# Varying an antibody Fv against a bacterial ABM domain-containing protein

The target, a bacterial ABM domain-containing protein: MFRVIYEWRVPVDKMDEFQKVWRSTTDSIHHTVEGALGSFMLNSIEKPEKVLTIAKWRSRQDWELFWENSNPEKMQKMREIAERISVESFDEIEDRTKS

The starting Fv: VH: EVQLVQSGAEVKKPGESLKISCKGSGYTFTEFNIGWVRQMPGKGLEWMGIIDPYKSHTRYSPSFQGQVTISADKSITTAYLQWSSLKASDTAMYYCARGRVLPSTGFDHWGQGTLVTVSS VL: DIVMTQTPLSSPVTLGQPASISCRSSQSLVNVWGGNLLYWLQQRPGQPPRLLIYEASNRFSGVPDRFSGSGAGTDFTLKISRVEAEDVGVYYCMQKMKGLITFGGGTKVEIK

Folding the sequences together gives this model.
Amino acid sequence: MFRVIYEWRVPVDKMDEFQKVWRSTTDSIHHTVEGALGSFMLNSIEKPEKVLTIAKWRSRQDWELFWENSNPEKMQKMREIAERISVESFDEIEDRTKS
Amino acid sequence: EVQLVQSGAEVKKPGESLKISCKGSGYTFTEFNIGWVRQMPGKGLEWMGIIDPYKSHTRYSPSFQGQVTISADKSITTAYLQWSSLKASDTAMYYCARGRVLPSTGFDHWGQGTLVTVSS
Amino acid sequence: DIVMTQTPLSSPVTLGQPASISCRSSQSLVNVWGGNLLYWLQQRPGQPPRLLIYEASNRFSGVPDRFSGSGAGTDFTLKISRVEAEDVGVYYCMQKMKGLITFGGGTKVEIK
Repeated sequence: MFRVIYEWRVPVDKMDEFQKVWRSTTDSIHHTVEGALGSFMLNSIEKPEKVLTIAKWRSRQDWELFWENSNPEKMQKMREIAERISVESFDEIEDRTKS
Repeated sequence: EVQLVQSGAEVKKPGESLKISCKGSGYTFTEFNIGWVRQMPGKGLEWMGIIDPYKSHTRYSPSFQGQVTISADKSITTAYLQWSSLKASDTAMYYCARGRVLPSTGFDHWGQGTLVTVSS
Repeated sequence: DIVMTQTPLSSPVTLGQPASISCRSSQSLVNVWGGNLLYWLQQRPGQPPRLLIYEASNRFSGVPDRFSGSGAGTDFTLKISRVEAEDVGVYYCMQKMKGLITFGGGTKVEIK
């Protein structure tokens, strides 16, 4: 599996709005984009404005095609609320978490 | 020193097969996709296709789908372009180039080109 | 398919004078993150292409600052502030939207 981790700076007073927009965006992507397998969101306890969104993808190619998609509106609302600090891609080696 | 070193020039006859190579060095080969670009004599650039050498996933231009095969062997950091049956119209310069999305630099390094001449 | 239209086809320029090359796309080149997936390449005579500008306006490593890119959406420009003899060649715009790559027809820059 392929993972992409986005780091965001989200103003504390915008956190609920950001979560709502992110939820709508990630649900739309999961239902409409080939190889998108969902996402989850983390907010740092120590750094209240730091948010990570962690996406799961079937492959690097599926994510790259999404990244090169001409539909900026899906992500534009998130960029209006928050600053994207970084994007990093990962090959998922093993998941030993309990479900 | 990122380098993409292509195999040498080829002179072929119509109907013959051919496999040309592009060897990457000076970087982590599987971080980048490898694209192939045709330039017919005196003409512009035409994208043929691209491969993710980590998983060997390929995409082809609609104009080249079914015309060529793109492959890679990551153990020797090499990508390939091959024809099962060459035509005179395949006479061209063929470039390989590397690219990735993070950051999205397009084709940021190019091979020196492989001249393929197909004539009877 | 996204069609890339370059103008002019040929740009003869006096040494030391500016050159300007236009590229228009048939569709927006803005990706999901708001970046413009438009690239400028230089091909000197007898050489492979080389990357000059990525994402419309960022100079690639080792590219002189006399080269600059601008524009967004569907209209893009490459400028050379003062043309030097080594700038002779063909310039291509390239787009990378939707996993399909297309090039402009090229613009030949030559010294008058």

Numbering runs sequentially along each chain, not by an antibody scheme. Nobody has measured binding here; every structure and outcome is a computed prediction.

The site is largely helical. Target Arg60, Gln61 and Glu64 meet polar heavy-chain residues, while target Trp63 and Trp67 lie against CDR-H3. The light chain covers target Trp67 and the loop from Glu68 to Ser70, reaching across to Arg79 and Arg84. The starting Fv is the current lead until a mutant outranks it.

## Heavy-chain Y54N, light-chain G34Y

What if one loop loses a tyrosine and another gains one?

Result: The calculation disfavors the pair. Heavy-chain Tyr54 normally rests on target Asp91 and hydrogen-bonds to it, while light-chain Gly34 grazes target Arg79. The mutant cannot be placed reliably, so its contacts offer no explanation.

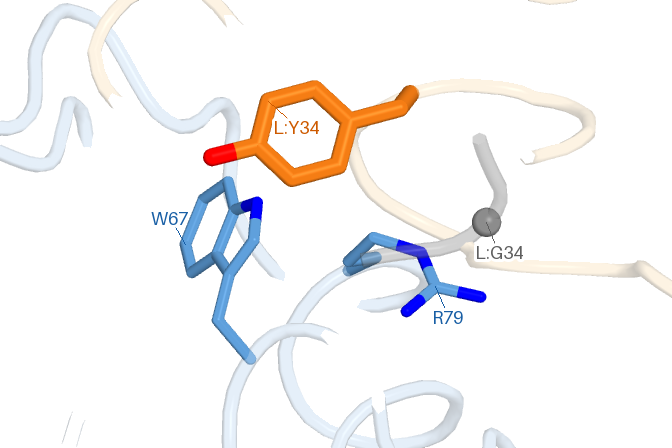
Light-chain G34Y, overlaid on the earlier pose near target Trp67 and Arg79, with the old residue gray, the new orange and the target's blue. Dashes in these pictures mark polar contacts in a single prediction; the discussion ignores those that don't recur across predictions.

## Heavy-chain P53D and T58S

How much do two peripheral CDR-H2 residues matter?

Result: This mutant is disfavored. The original proline and threonine only brush target Arg60 and Gln61, respectively. No dependable complex emerges, and the cause stays open.

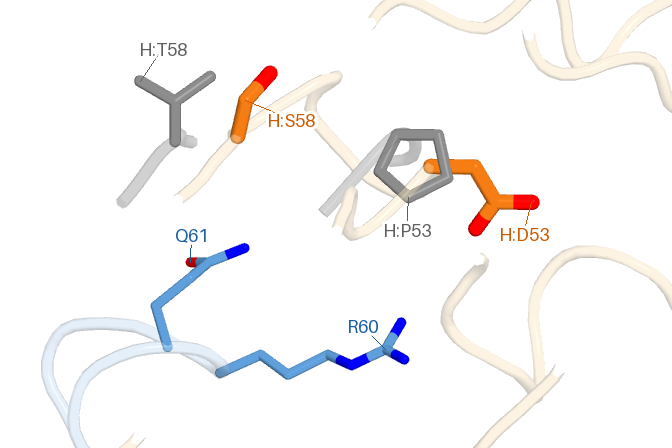
Heavy-chain P53D and T58S beside target Arg60 and Gln61.

## Heavy-chain T30S, light-chain N31D

What comes of removing a methyl group and adding a charge?

Result: The changes are disfavored. The threonine bonds through backbone to target Arg60, and the asparagine to the backbone of target Trp67. The new arrangement is uncertain, but aspartate lacks asparagine's hydrogen-bond donor, which may matter.

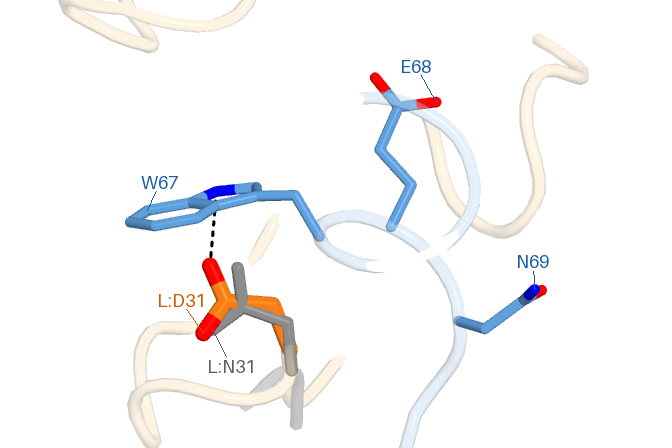
Light-chain N31D with target Trp67, Glu68 and Asn69.

## Heavy-chain H57D, light-chain V32F

Does the site welcome an acid and a larger hydrophobe?

Result: The calculation disfavors them. The histidine lies against target Gln61, and the valine against target Phe66 and Trp67. Without a trustworthy mutant structure, neither replacement can be singled out.

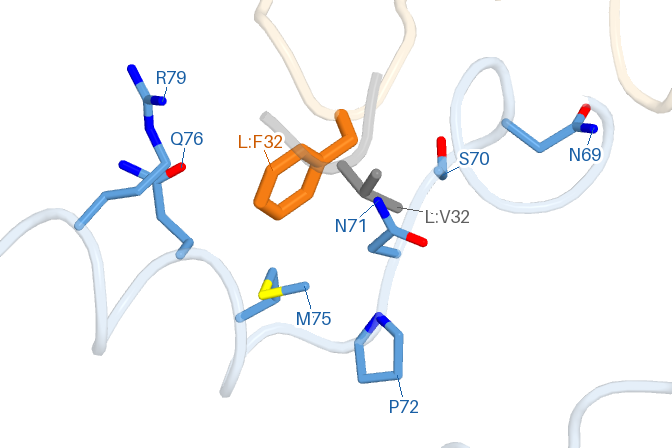
Light-chain V32F near target Asn69, Pro72, Met75 and Arg79.

## Heavy-chain H57S and L102E

What about a serine in CDR-H2 and a charge in CDR-H3?

Result: The combination is disfavored. Heavy-chain Leu102 nestles among target Trp63, Trp67, Val87 and Glu88. Glutamate plausibly suits that greasy, partly acidic setting poorly, though the mutant's placement is unresolved.

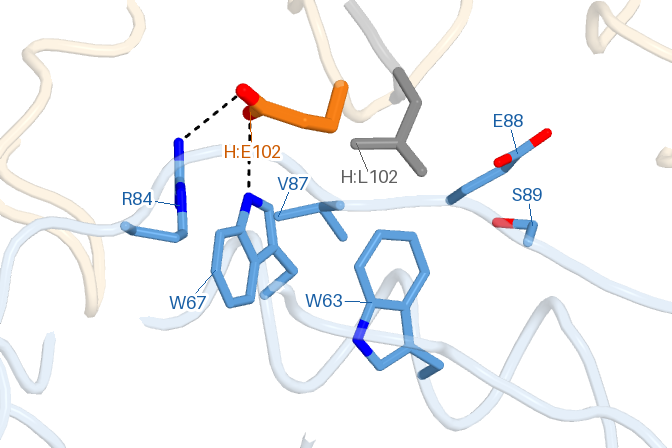
Heavy-chain L102E among target Trp63, Trp67, Val87 and Glu88.

## Heavy-chain D52F

Can a ring replace this CDR-H2 acid?

Result: The change is disfavored by the calculation. The aspartate forms a salt bridge with target Arg60, which phenylalanine cannot do. That loss may be why no convincing complex is predicted.

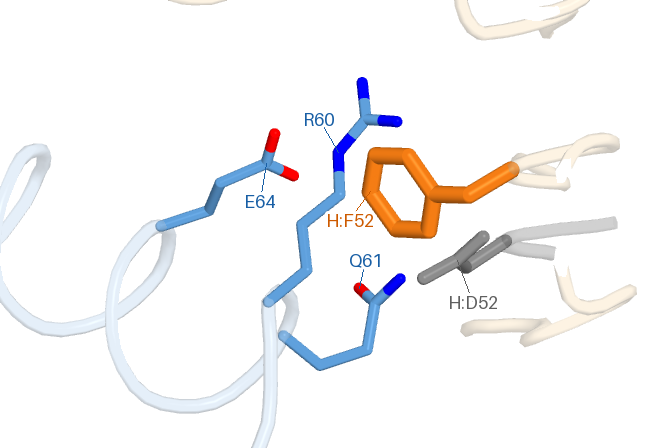
Heavy-chain D52F with target Arg60, Gln61 and Glu64.

## Light-chain N31Y and V32W

How does CDR-L1 fare with two more aromatics?

Result: It comes out disfavored. Both original residues contact target Trp67, and the valine's backbone pairs with that of target Asn69. Crowding is possible, but there is no reliable structure to check.

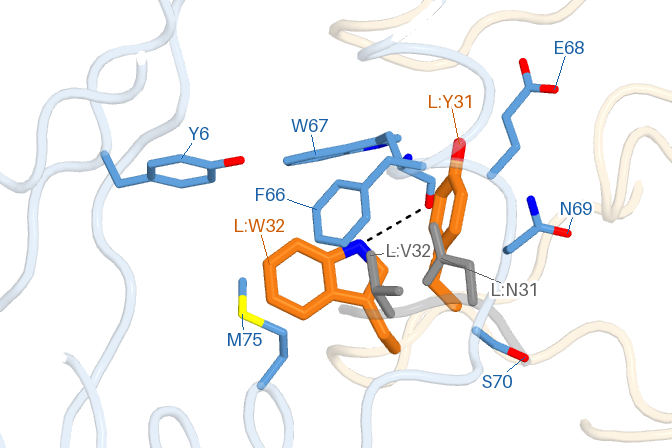
Light-chain N31Y and V32W around target Phe66, Trp67 and Asn69.

## Heavy-chain L102T

Is threonine a match for leucine here?

Result: The calculation disfavors it, and leaves the docking uncertain. A shorter, more polar side chain probably covers target Trp63, Trp67 and Val87 less well than leucine does.

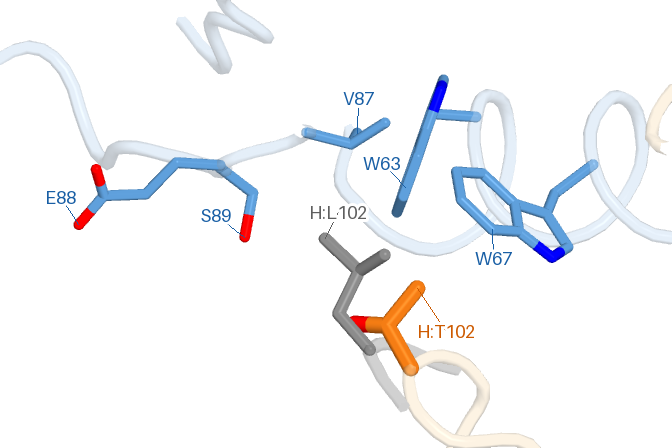
Heavy-chain L102T beside target Trp63, Trp67 and Val87.

## Heavy-chain E31S

What happens when CDR-H1 gives up a charge?

Result: The mutant is favored and becomes the current lead. The glutamate has a backbone hydrogen bond with target Arg60 but no salt bridge, whereas serine hardly reaches that residue. The charge seems dispensable, although these contacts do not explain the gain.

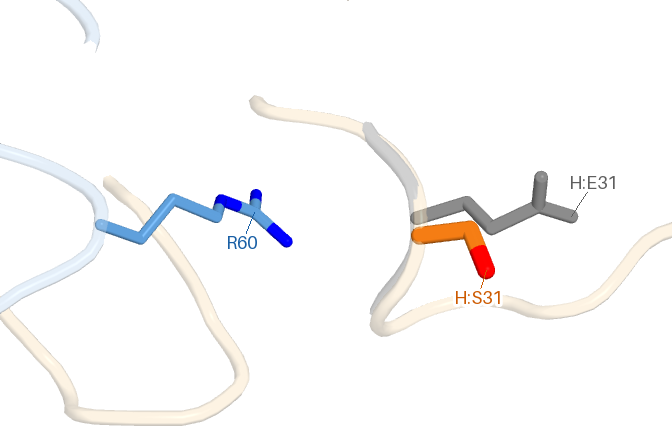
Heavy-chain E31S next to target Arg60.

## Heavy-chain V101A, light-chain K98N

And if both CDR3 loops take a shorter side chain?

Result: The calculation favors the pair, and both carry forward. The alanine keeps valine's packing against target Trp63 and Glu64 but releases Trp67. The asparagine preserves lysine's backbone bond with target Glu68 and adds hydrogen bonds to the side chain and backbone of target Ser70. An amide suits this polar loop, though the credit cannot be divided.

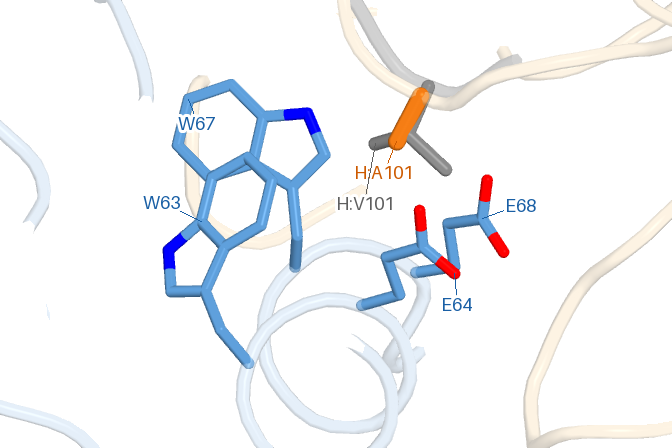
Heavy-chain V101A with target Trp63, Glu64 and Trp67.

## Light-chain W33D and G35I

Can CDR-L1 trade tryptophan for aspartate, and glycine for isoleucine?

Result: Together they are favored, and they join the current lead. The tryptophan spreads across target Tyr6, Trp8, Trp67, Met75, Arg84 and Val87. The aspartate packs only against Trp67 but forms a salt bridge with Arg84, which may repay the lost surface.

The glycine skims target Arg84, while the isoleucine finds no lasting partner. Heavy-chain Tyr54 also loses its hydrogen bond to target Asp91. Neither change is tested alone.

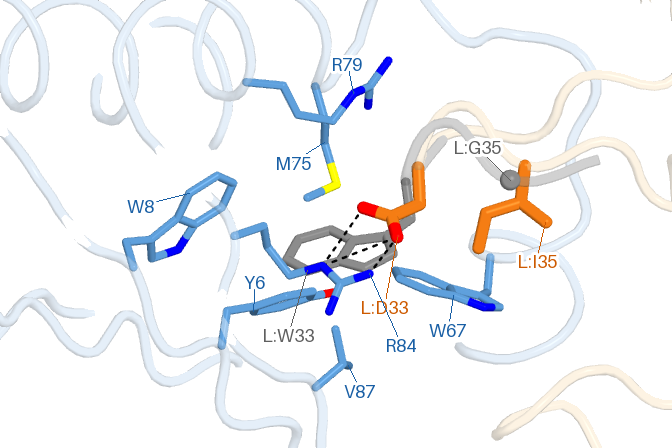
Light-chain W33D and G35I near target Trp67, Met75 and Arg84.

## Heavy-chain P53D

How does this change behave by itself in the current lead?

Result: It is disfavored. Like proline, aspartate scarcely meets target Arg60. Heavy-chain Tyr54 regains its bond to target Asp91, but heavy-chain Asp52 stops packing against Arg60. Proline may hold the loop in shape, consistent with both mutants that replace it.

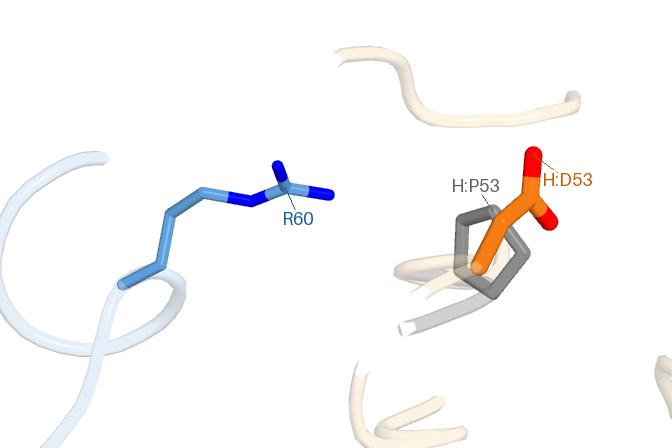
Heavy-chain P53D beside target Arg60.

## Heavy-chain L102G, light-chain D33E

What follows from removing one side chain and lengthening another?

Result: The calculation disfavors this mutant. The glutamate keeps aspartate's contacts, adding a salt bridge to target Arg79 and packing against Met75. Glycine, however, surrenders leucine's packing, and light-chain Lys96 and Met97 lose hold of target Glu68. Those losses probably dominate, even though heavy-chain Pro103 now meets target Trp67 and Val87.

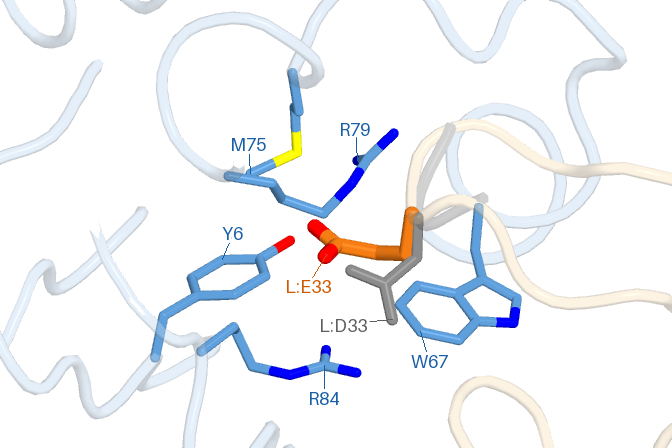
Light-chain D33E with target Met75, Arg79 and Arg84.

## Heavy-chain Y54R and R59N

Suppose CDR-H2 carries its arginine at a different position?

Result: The pair is strongly disfavored. The new arginine adds a salt bridge to tyrosine's packing against target Asp91, but brings positive charge near target Arg60. Heavy-chain Asn33 loses its hydrogen bond to Arg60, and heavy-chain Asp52 its packing there. Meanwhile, heavy-chain Asn59 abandons the old arginine's contacts with target Gln61 and Leu65. Repulsion and lost contact could both contribute.

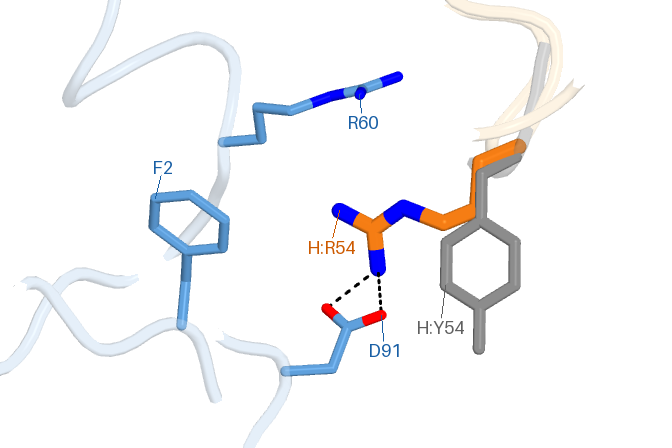
Heavy-chain Y54R among target Phe2, Arg60 and Asp91.

## Heavy-chain D52W

Would tryptophan serve in place of this aspartate?

Result: The calculation disfavors it by a wide margin. The aspartate both packs and pairs charges with target Arg60, and the mutant has no credible docked arrangement. As with phenylalanine, lost charge or added bulk is the likely cause.

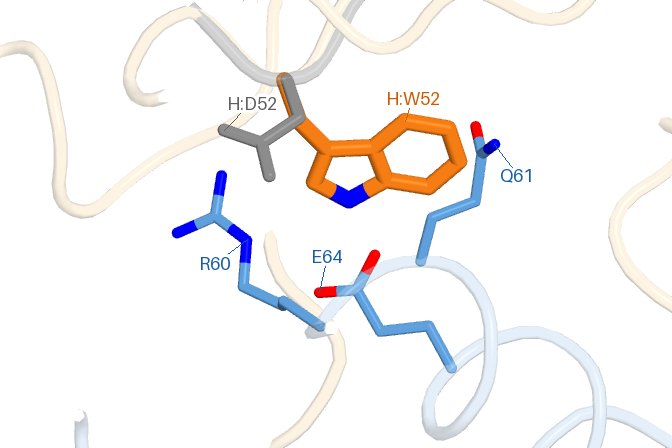
Heavy-chain D52W, overlaid on the earlier pose with target Arg60, Gln61 and Glu64.

## Heavy-chain H57S, light-chain N98Y

What do two hydroxyl-bearing residues bring?

Result: This mutant is heavily disfavored. The serine swaps histidine's packing against target Gln61 for a hydrogen bond, while heavy-chain Arg59 loses its own bond there. The tyrosine lies against target Asn69 and Ser70 and keeps asparagine's bonds, except the one to the Ser70 backbone. Such modest shifts do not fully explain so large a drop.

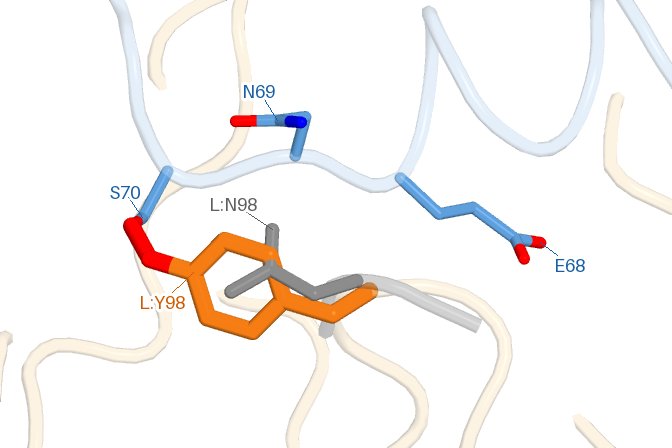
Light-chain N98Y along target Glu68, Asn69 and Ser70.

## Heavy-chain H57D, light-chain V32F in the current lead

Does this pair behave differently in a changed background?

Result: Again it is disfavored. The aspartate still packs against target Gln61. The phenylalanine keeps target Phe66 and Asn69 but exchanges valine's contacts with Trp67 and Arg79 for Lys74 and Met75. Light-chain Asp33 gains a salt bridge to target Arg79, while light-chain Asn98 loses a bond to target Ser70. A poor fit for large rings would agree with every replacement of light-chain Val32, though none is isolated.

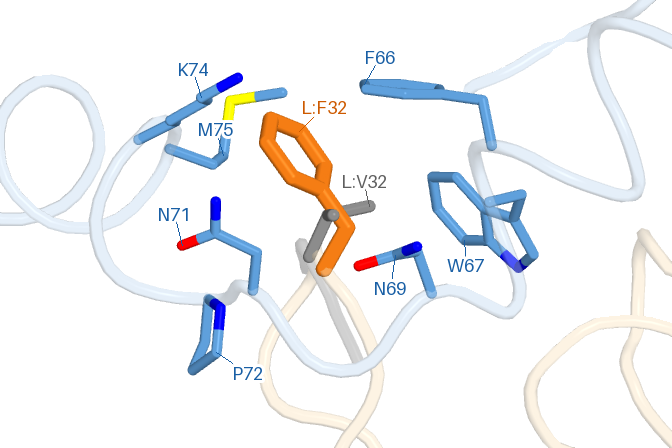
Light-chain V32F with target Phe66, Trp67, Lys74 and Met75.

## The resulting design

The best-ranked variant combines heavy-chain E31S and V101A with light-chain W33D, G35I and K98N. The calculation strongly favors it over the start, with moderate confidence in the predicted interface.

Its sequence: VH: EVQLVQSGAEVKKPGESLKISCKGSGYTFTSFNIGWVRQMPGKGLEWMGIIDPYKSHTRYSPSFQGQVTISADKSITTAYLQWSSLKASDTAMYYCARGRALPSTGFDHWGQGTLVTVSS VL: DIVMTQTPLSSPVTLGQPASISCRSSQSLVNVDGINLLYWLQQRPGQPPRLLIYEASNRFSGVPDRFSGSGAGTDFTLKISRVEAEDVGVYYCMQKMNGLITFGGGTKVEIK

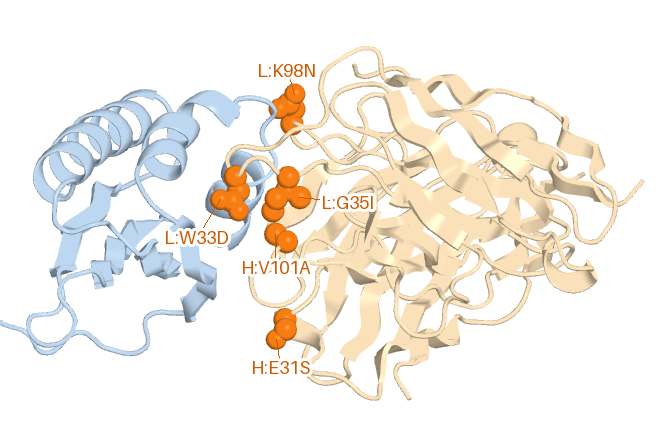
The whole final complex, with the target pale blue, the binder pale orange and side chains that differ from the start as orange spheres.

## What does this target want?

Around target Arg60, the predictions favor an acid at heavy-chain position 52, supported by heavy-chain Asn33 and Pro53. Over target Trp63, Trp67 and Val87, they favor hydrophobic heavy-chain Leu102. Single changes support Asp52, Pro53 and Leu102 directly, as they do serine over glutamate at heavy-chain position 31.

Paired changes suggest the rest: a small heavy-chain Ala101, heavy-chain His57 and Arg59 at target Gln61, a compact light-chain Val32, an acidic light-chain Asp33 facing target Arg84, and light-chain Asn98 bonding to target Ser70. Light-chain Lys96 supplies the positive partner for target Glu68.

The predictions argue against aromatics at heavy-chain position 52 and tiny or polar residues at heavy-chain position 102. More tentatively, they discourage positive charge beside target Arg60 and large rings at light-chain positions 32 and 98.